Client: The target is the transcription elongation factor GreA: MEKVPMTLRGEQMLRTELERLLKLRPQISEAIAEARELGDLKENAEYHAAREEQGICEAQIRDIEYKLSVAQVIDVTKMENTGKVIFGSTVTLIDVDTDEEKTYQIVGDDEADIKAGRISVSSPIARGLIGKMEGDEVAIQTPGGAKDFEIDRVEYI

The starting minibinder is: SEELAAEVRELLEKFRELKEEAEGRSEELKRKIEEKIKQAEELLEEAEEVEEGSEEEEEARKEFSRLQVAFAEYFNESYLMRLNQ

Here is the predicted structure of the unmutated complex.
Amino acid sequence: MEKVPMTLRGEQMLRTELERLLKLRPQISEAIAEARELGDLKENAEYHAAREEQGICEAQIRDIEYKLSVAQVIDVTKMENTGKVIFGSTVTLIDVDTDEEKTYQIVGDDEADIKAGRISVSSPIARGLIGKMEGDEVAIQTPGGAKDFEIDRVEYI
Amino acid sequence: SEELAAEVRELLEKFRELKEEAEGRSEELKRKIEEKIKQAEELLEEAEEVEEGSEEEEEARKEFSRLQVAFAEYFNESYLMRLNQ
């Protein structure tokens, strides 16, 4: 089975949502049963709405269970920081031309949130950073062209 | 140390799985993983003998941590190869 990288935070968030959905499941079953007692299922809007909610809930459960089953959870906080950029690490970059500083954490595809500073491992920036060392100068392809950055700091936080 | 040995066994299993995944894709990545498997096997023998809390265990835990970093790096390399296919 081919695995997909995931942070410890990402795993916990999925397990929390899964728990919520599993608790929701019997409530939806009760709503279906109650709607059935109203009669004429063909014209019963409450019944059809409850069945739709059931389908959505079950699909979400299947999706989360699959993602967890293929996850390779990587927790950098348990590793000695050698300055190497790996999945889950937090990297502070300095644009060599402008001296602008930016900090990103490299996370799984489903965990990306650019406003929170989390970039996908598959993004062009992350691909250019993975395997590099603190202090390295790297050229990264951006929509505006190749830019040179210095890796100022690598943290396993 | 029984705890460290258990952790090394778990990591070793992960490396072996990654090696099987790399087979047929990249001989260079496979060879790098095989080197780490040998290092992990040696560390496991040491981990089973060192006393908990000793200086020897502390050094073994540093080597274990370096292997964890190597796993993360090689796993990501393998993953990114899959995305390019």
């Amino acid at each position: 089975m081919e695995k997909v990288p995931m942070t410890l935070r990402g795993e916990q968030m999925l397990r929390t949502e899964l728990e919520r959905l599993l608790k929701l499941r019997p409530q939806i079953s009760e709503a279906i049963a109650e709607a059935r007692e109203l009669g004429d299922l063909k014209e019963n809007a409450e019944y059809h709405a409850a069945r739709e909610e059931q389908g959505i809930c079950e699909a979400q459960i299947r999706d989360i269970e699959y993602k967890l089953s293929v996850a390779q959870v990587i927790d950098v906080t348990k590793m000695e920081n050698t300055g190497k950029v790996i999945f889950g690490s937090t990297v502070t970059l300095i644009d060599v031309d402008t001296d602008e500083e930016k900090t990103y954490q490299i996370v799984g595809d489903d965990e990306a949130d650019i406003k929170a500073g989390r970039i996908s491992v598959s993004s062009p920036i992350a691909r250019g950073l993975i395997g590099k060392m603190e202090g390295d100068e790297v050229a990264i392809q951006t929509p505006g062209g190749a830019k040179d950055f210095e890796i100022d700091r690598v943290e396993y936080i | 140390s029984e705890e460290l040995a258990a952790e090394v066994r778990e990591l070793l299993e992960k490396f072996r799985e990654l090696k099987e995944e790399a087979e047929g894709r990249s001989e260079e990545l496979k060879r790098k993983i095989e080197e780490k498997i040998k290092q992990a096997e040696e560390l496991l023998e040491e981990a089973e003998e060192v006393e908990e809390g000793s200086e020897e265990e502390e050094e073994a835990r540093k080597e274990f941590s370096r292997l964890q970093v190597a796993f993360a790096e090689y796993f990501n390399e393998s993953y990114l190869m899959r995305l390019n296919q």

Consultant: The structures and binding effects here are all computed rather than measured, so they may be mistaken.

Client: What does arginine in place of Lys62 do, on the binder's third helix?

Consultant: Lys62 only grazes Glu80, in a target loop. Predicted affinity is about the same, so the starting design remains the current lead. Arginine keeps both the positive charge and the marginal contact.

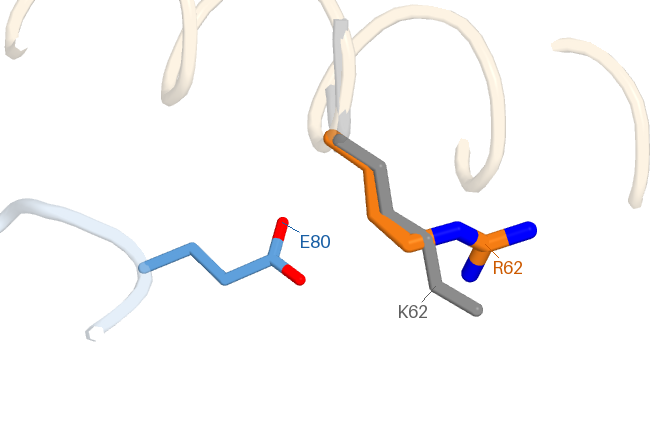
Arginine in place of Lys62 near target Glu80, with the old side chain gray, the new one orange and target residues blue. These views use one predicted model apiece and draw its polar contacts as dashes; the text goes by what most predictions agree on, which may be fewer bonds.

Client: And arginine in place of Glu73, further along that helix?

Consultant: Glu73 rests against the target's Lys84 and forms a salt bridge with it. This variant has lower predicted affinity. The swap puts two positive charges close together, probably turning attraction into repulsion.

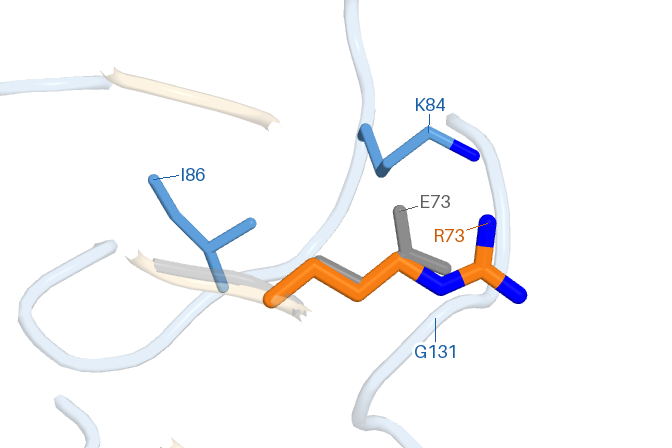
Arginine in place of Glu73, with target Lys84 and Ile86.

Client: What about alanine in place of Phe71?

Consultant: The ring lies against Gln72, on a target strand. Without it, predicted affinity drops. Alanine makes no steady target contact, and a new hydrogen bond from the binder's Asn76 to the backbone of target Phe87 apparently cannot make up for the lost surface.

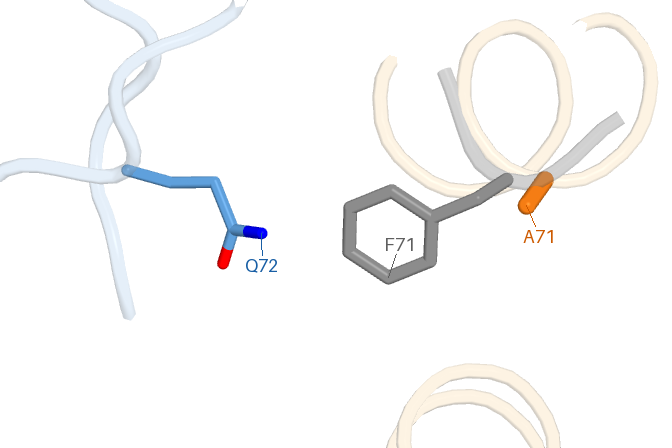
Alanine in place of Phe71, beside target Gln72.

Client: Suppose we put aspartate in place of Glu73.

Consultant: That shortens the partner of the target's Lys84, and predicted affinity is essentially unchanged. Aspartate still makes the salt bridge. Taken with the arginine variant, this suggests that charge matters more here than length.

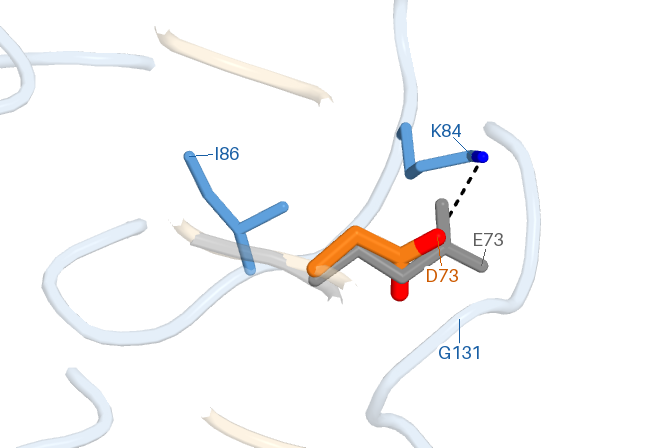
Aspartate in place of Glu73, with target Lys84 and Ile86.

Client: How does asparagine in place of Ser65 fare?

Consultant: Ser65, also on the third helix, touches the target's Glu80 and hydrogen-bonds to its backbone. The swap lowers predicted affinity. Asparagine keeps the contact but loses the bond, perhaps because its longer side chain holds the polar group in a different spot.

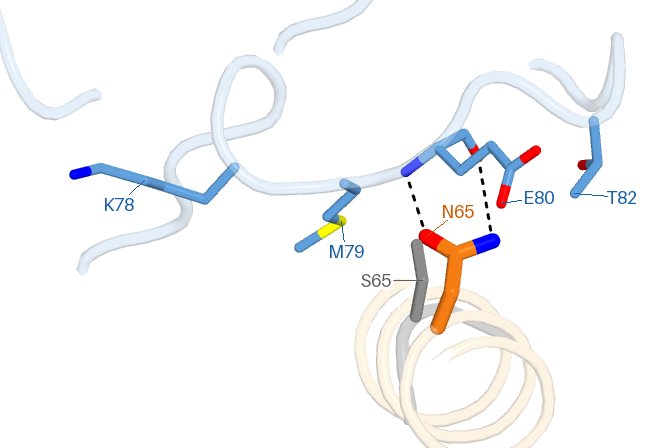
Asparagine in place of Ser65, with target Lys78, Met79 and Glu80.

Client: Then leucine in place of Ser65?

Consultant: This replaces the hydroxyl that bonds to the target's Glu80 with hydrocarbon. Predicted affinity is again below the current lead's. Leucine cannot make that bond and only brushes target Lys78, Met79 and Glu80, so it seems to offer little in return.

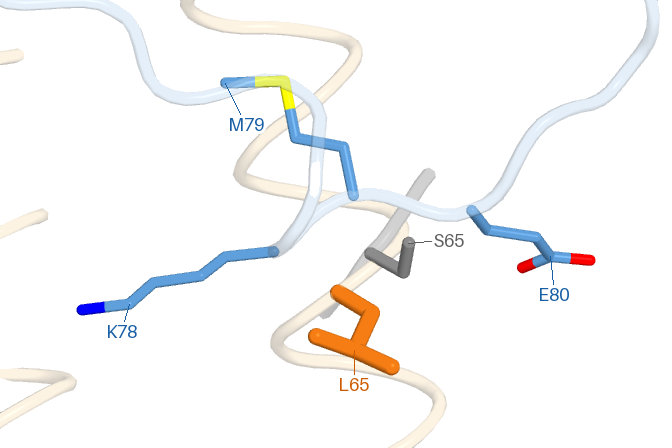
Leucine in place of Ser65, with target Lys78, Met79 and Glu80.

Client: And tyrosine in place of Ser65?

Consultant: Like the serine facing the target's Glu80, it has a hydroxyl, though on a large ring. Predicted affinity comes out lower. Tyrosine leans on target Lys78 and Glu80 without the backbone bond. All three replacements are larger and lose that bond, so a small hydrogen-bonding residue seems to suit this spot.

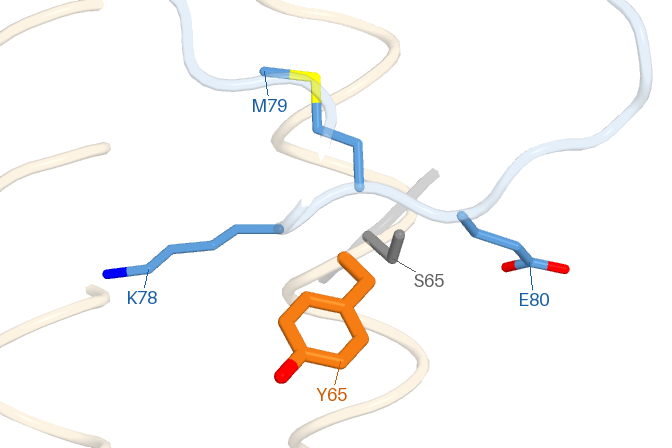
Tyrosine in place of Ser65, with target Lys78, Met79 and Glu80.

Client: What happens with glutamate in place of Gln68?

Consultant: Gln68, a helical turn further on, sits against the target's Met79. Predicted affinity is far lower. Glutamate leaves Met79 and scarcely reaches target Lys78, while the binder's Ser65 and Ala72 also lose contacts. A charge is probably costly to bury against a nonpolar methionine.

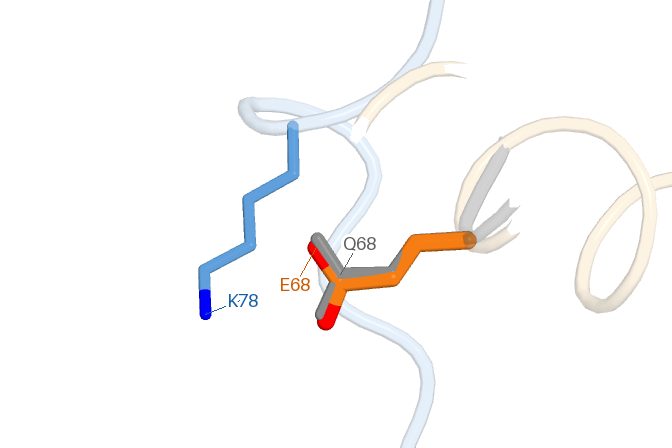
Glutamate in place of Gln68 near target Lys78, with the old binder laid onto the new pose.

Client: What about leucine in place of Gln68?

Consultant: Here the amide beside the target's Met79 gives way to a nonpolar group. Predicted affinity hardly moves, and the current lead stays. Leucine contacts both Met79 and Lys78 on the target, a reasonable chemical match that brings no clear gain in this variant.

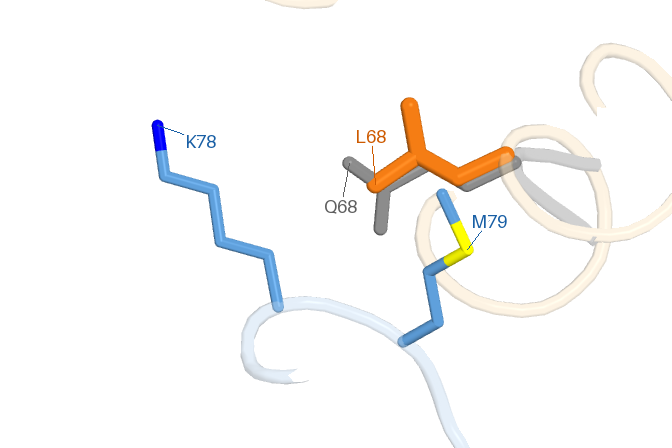
Leucine in place of Gln68, with target Lys78 and Met79.

Client: How about tyrosine in place of Phe75?

Consultant: Phe75, on the same helix, nestles among the target's Lys3, Val4, Pro5 and Gln72. Predicted affinity falls sharply. Tyrosine hydrogen-bonds to the backbone of Lys3 and Val4 but loses its packing against Val4. The hydroxyl may displace the ring and must shed water to enter, costs the new bonds apparently do not repay.

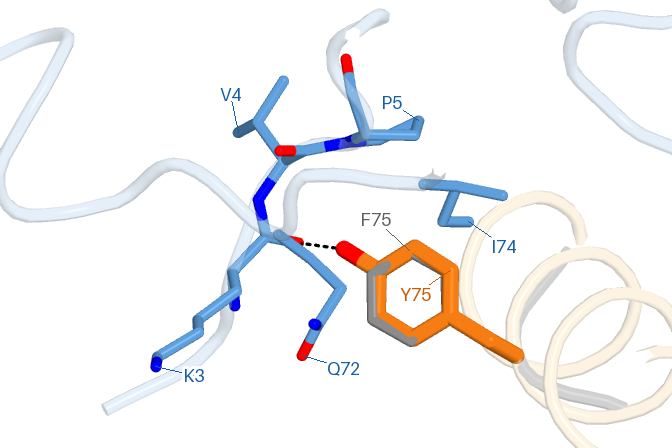
Tyrosine in place of Phe75, with target Lys3, Val4, Pro5 and Gln72.

Client: And tryptophan in place of Leu80?

Consultant: Leu80, near the binder's C-terminus, contacts only Arg127, on a target helix. Predicted affinity is higher, and this variant becomes the current lead. Tryptophan spans the target's Val121, Arg127 and Ile130, and hydrogen-bonds to the Val121 backbone. Its broad ring and NH group probably use a surface that leucine leaves unfilled. The gain comes despite the loss of binder Arg82's salt bridge to target Glu2 and binder Asn84's hydrogen bond to Arg127.

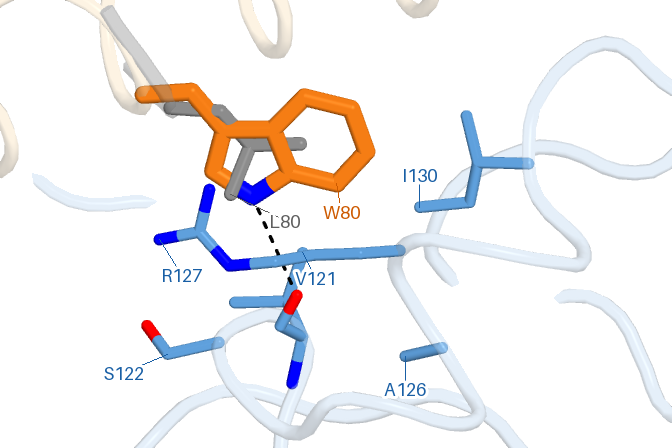
Tryptophan in place of Leu80, with target Val121, Arg127 and Ile130.

Client: With Trp80 carried forward, what does glutamine in place of Asn84 do?

Consultant: Asn84 now only skims the target's Arg127. The swap leaves predicted affinity about level, so it is not kept. The longer amide makes equally little contact.

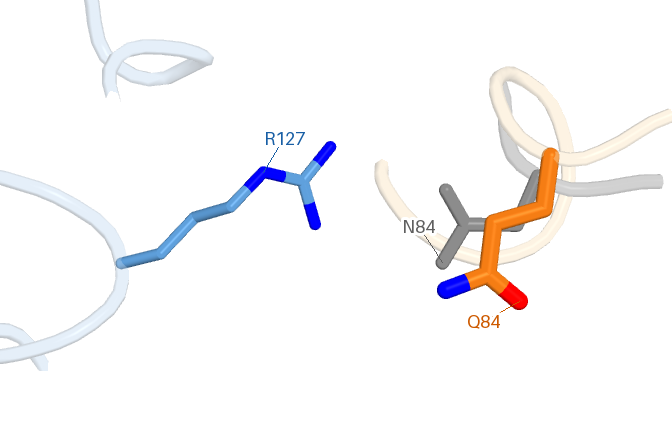
Glutamine in place of Asn84, near target Arg127.

Client: What about phenylalanine in place of Tyr79?

Consultant: Tyr79 lies against the target's Val4, Pro5 and Val121 and hydrogen-bonds to its Asp109. Predicted affinity is much the same, and tyrosine stays. Phenylalanine loses the bond but keeps the nonpolar contacts, suggesting that the ring does most of the work.

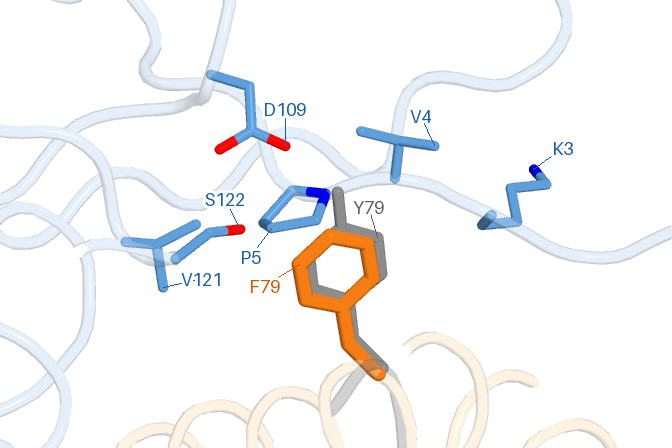
Phenylalanine in place of Tyr79, with target Val4, Pro5, Asp109 and Val121.

Client: Suppose we put leucine in place of Ala72.

Consultant: Ala72, in the middle of the binding face, meets the target's Ile74 and Ile86. The result is lower predicted affinity. Leucine keeps both contacts and adds target Met79, but the binder's Val69 loses its hold on that methionine. The site may be too tight for a larger side chain.

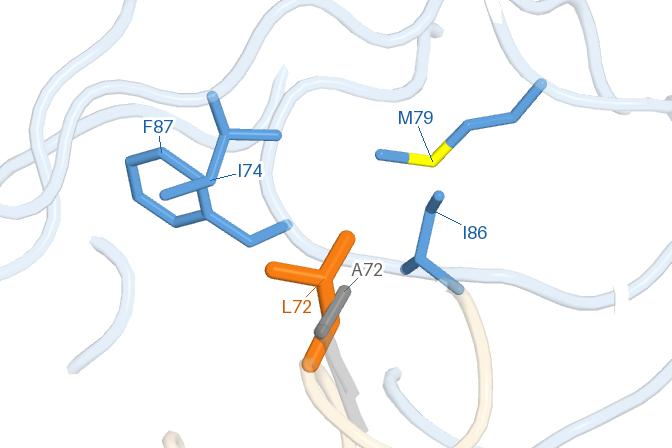
Leucine in place of Ala72, with target Ile74, Met79 and Ile86.

Client: And leucine in place of Gln68, on the current lead?

Consultant: Gln68 still rests on the target's Met79. This time predicted affinity rises, giving a new current lead with Leu68 and Trp80. Leucine again contacts target Lys78 and Met79. The binder's Arg66, Phe71 and Ala72 gain contacts with target Glu80, Ile74 and Met79, respectively, while its Ser65 loses the backbone bond.

Client: Why does the same swap behave differently?

Consultant: The only sequence difference is Trp80, which may seat the helix so that leucine's nonpolar contact pays off. Leucine's own contacts do not explain it.

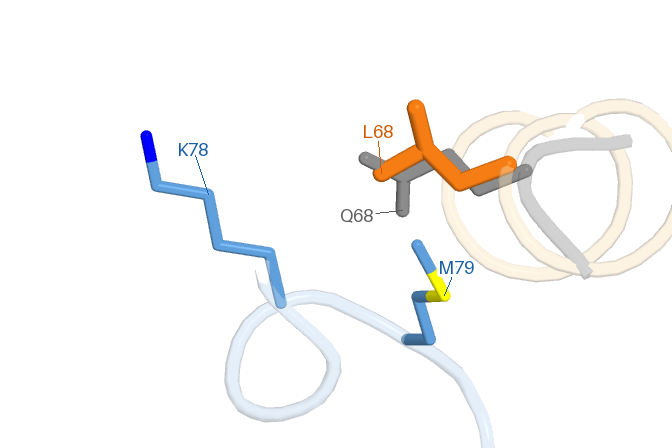
Leucine in place of Gln68 in the Trp80 binder, with target Lys78 and Met79.

Client: What does asparagine in place of Val69 do?

Consultant: Val69 touches the target's Met79. There is no clear change in predicted affinity, so valine stays. Asparagine keeps that contact and hydrogen-bonds to the backbone of target Glu80, but the binder's Ser65 and Glu73 lose some packing. Gains and losses may cancel.

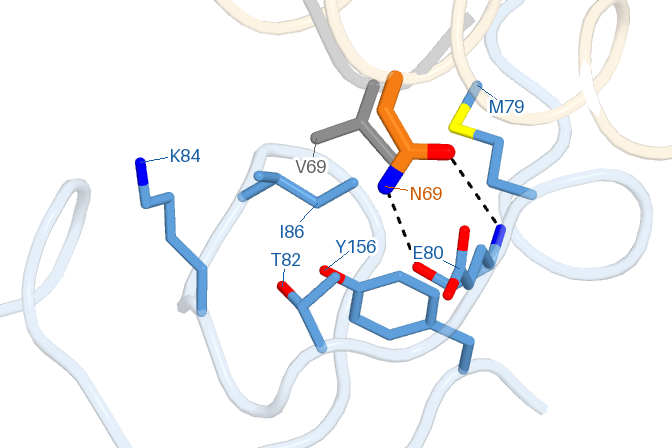
Asparagine in place of Val69, with target Met79, Glu80 and Lys84.

Client: How about glutamate in place of Ala72?

Consultant: In the current lead, Ala72 sits against the target's Met79. Predicted affinity is much lower. The binder shifts its pose, glutamate hydrogen-bonds to the backbone of target Asp75, and the binder's Ser65 and Arg66 lose contact with target Glu80. As with leucine, size is a likely problem, here compounded by a charge in nonpolar surroundings.

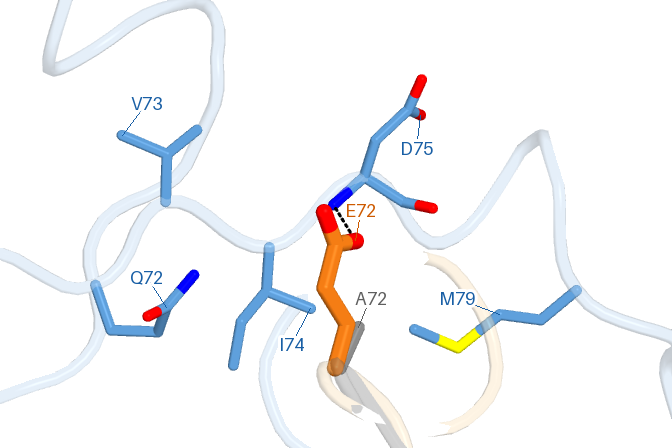
Glutamate in place of Ala72, with target Ile74, Asp75 and Met79 and the old binder laid onto the new pose.

Client: And isoleucine in place of Leu83?

Consultant: Leu83 makes only glancing contact with the target's Ser122 and Arg127. Predicted affinity holds steady, and leucine stays. Isoleucine is just as peripheral, and the binder's Asn84 regains its hydrogen bond to Arg127 without evident benefit.

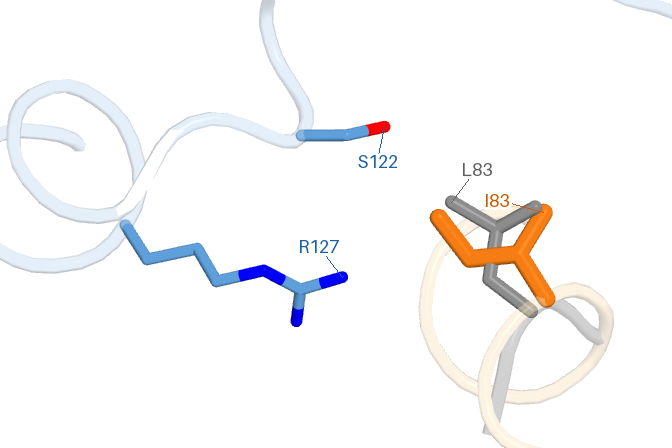
Isoleucine in place of Leu83, near target Ser122 and Arg127.

Client: Which design comes out best overall?

Consultant: The one with tryptophan in place of Leu80 and leucine in place of Gln68. Its modelled interface is confident, and its predicted affinity is far higher than the starting design's. Its sequence is: SEELAAEVRELLEKFRELKEEAEGRSEELKRKIEEKIKQAEELLEEAEEVEEGSEEEEEARKEFSRLLVAFAEYFNESYWMRLNQ

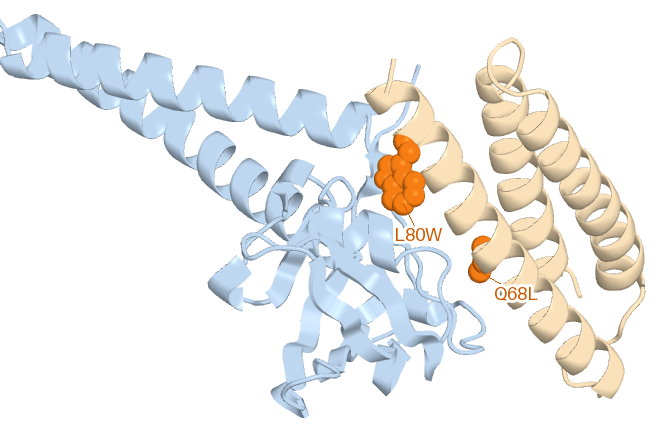
The final complex, with the target pale blue, the binder pale orange and the changed side chains as orange spheres.

Client: So what does this target want from a binder?

Consultant: The predictions favor one helix presenting a largely nonpolar face. Aromatic rings carry much of it: binder Phe71 against target Gln72 and Ile74, Phe75 against the target's N-terminal residues, tyrosine or phenylalanine at 79 over target Val4, Pro5 and Val121, and Trp80 across target Val121, Arg127 and Ile130.

Around the target's Met79, they favor leucine at binder position 68, at least alongside Trp80, and a small alanine at 72. Serine is preferred at 65, though that comparison predates Leu68, and an acidic residue at 73 suits target Lys84. Binder positions 62, 69, 83 and 84 tolerate the swaps tried.

The changes to avoid on the binder are negative charge at 68 or 72, positive charge at 73, extra bulk at 65 or 72, removing the ring at 71, and adding a hydroxyl to the ring at 75.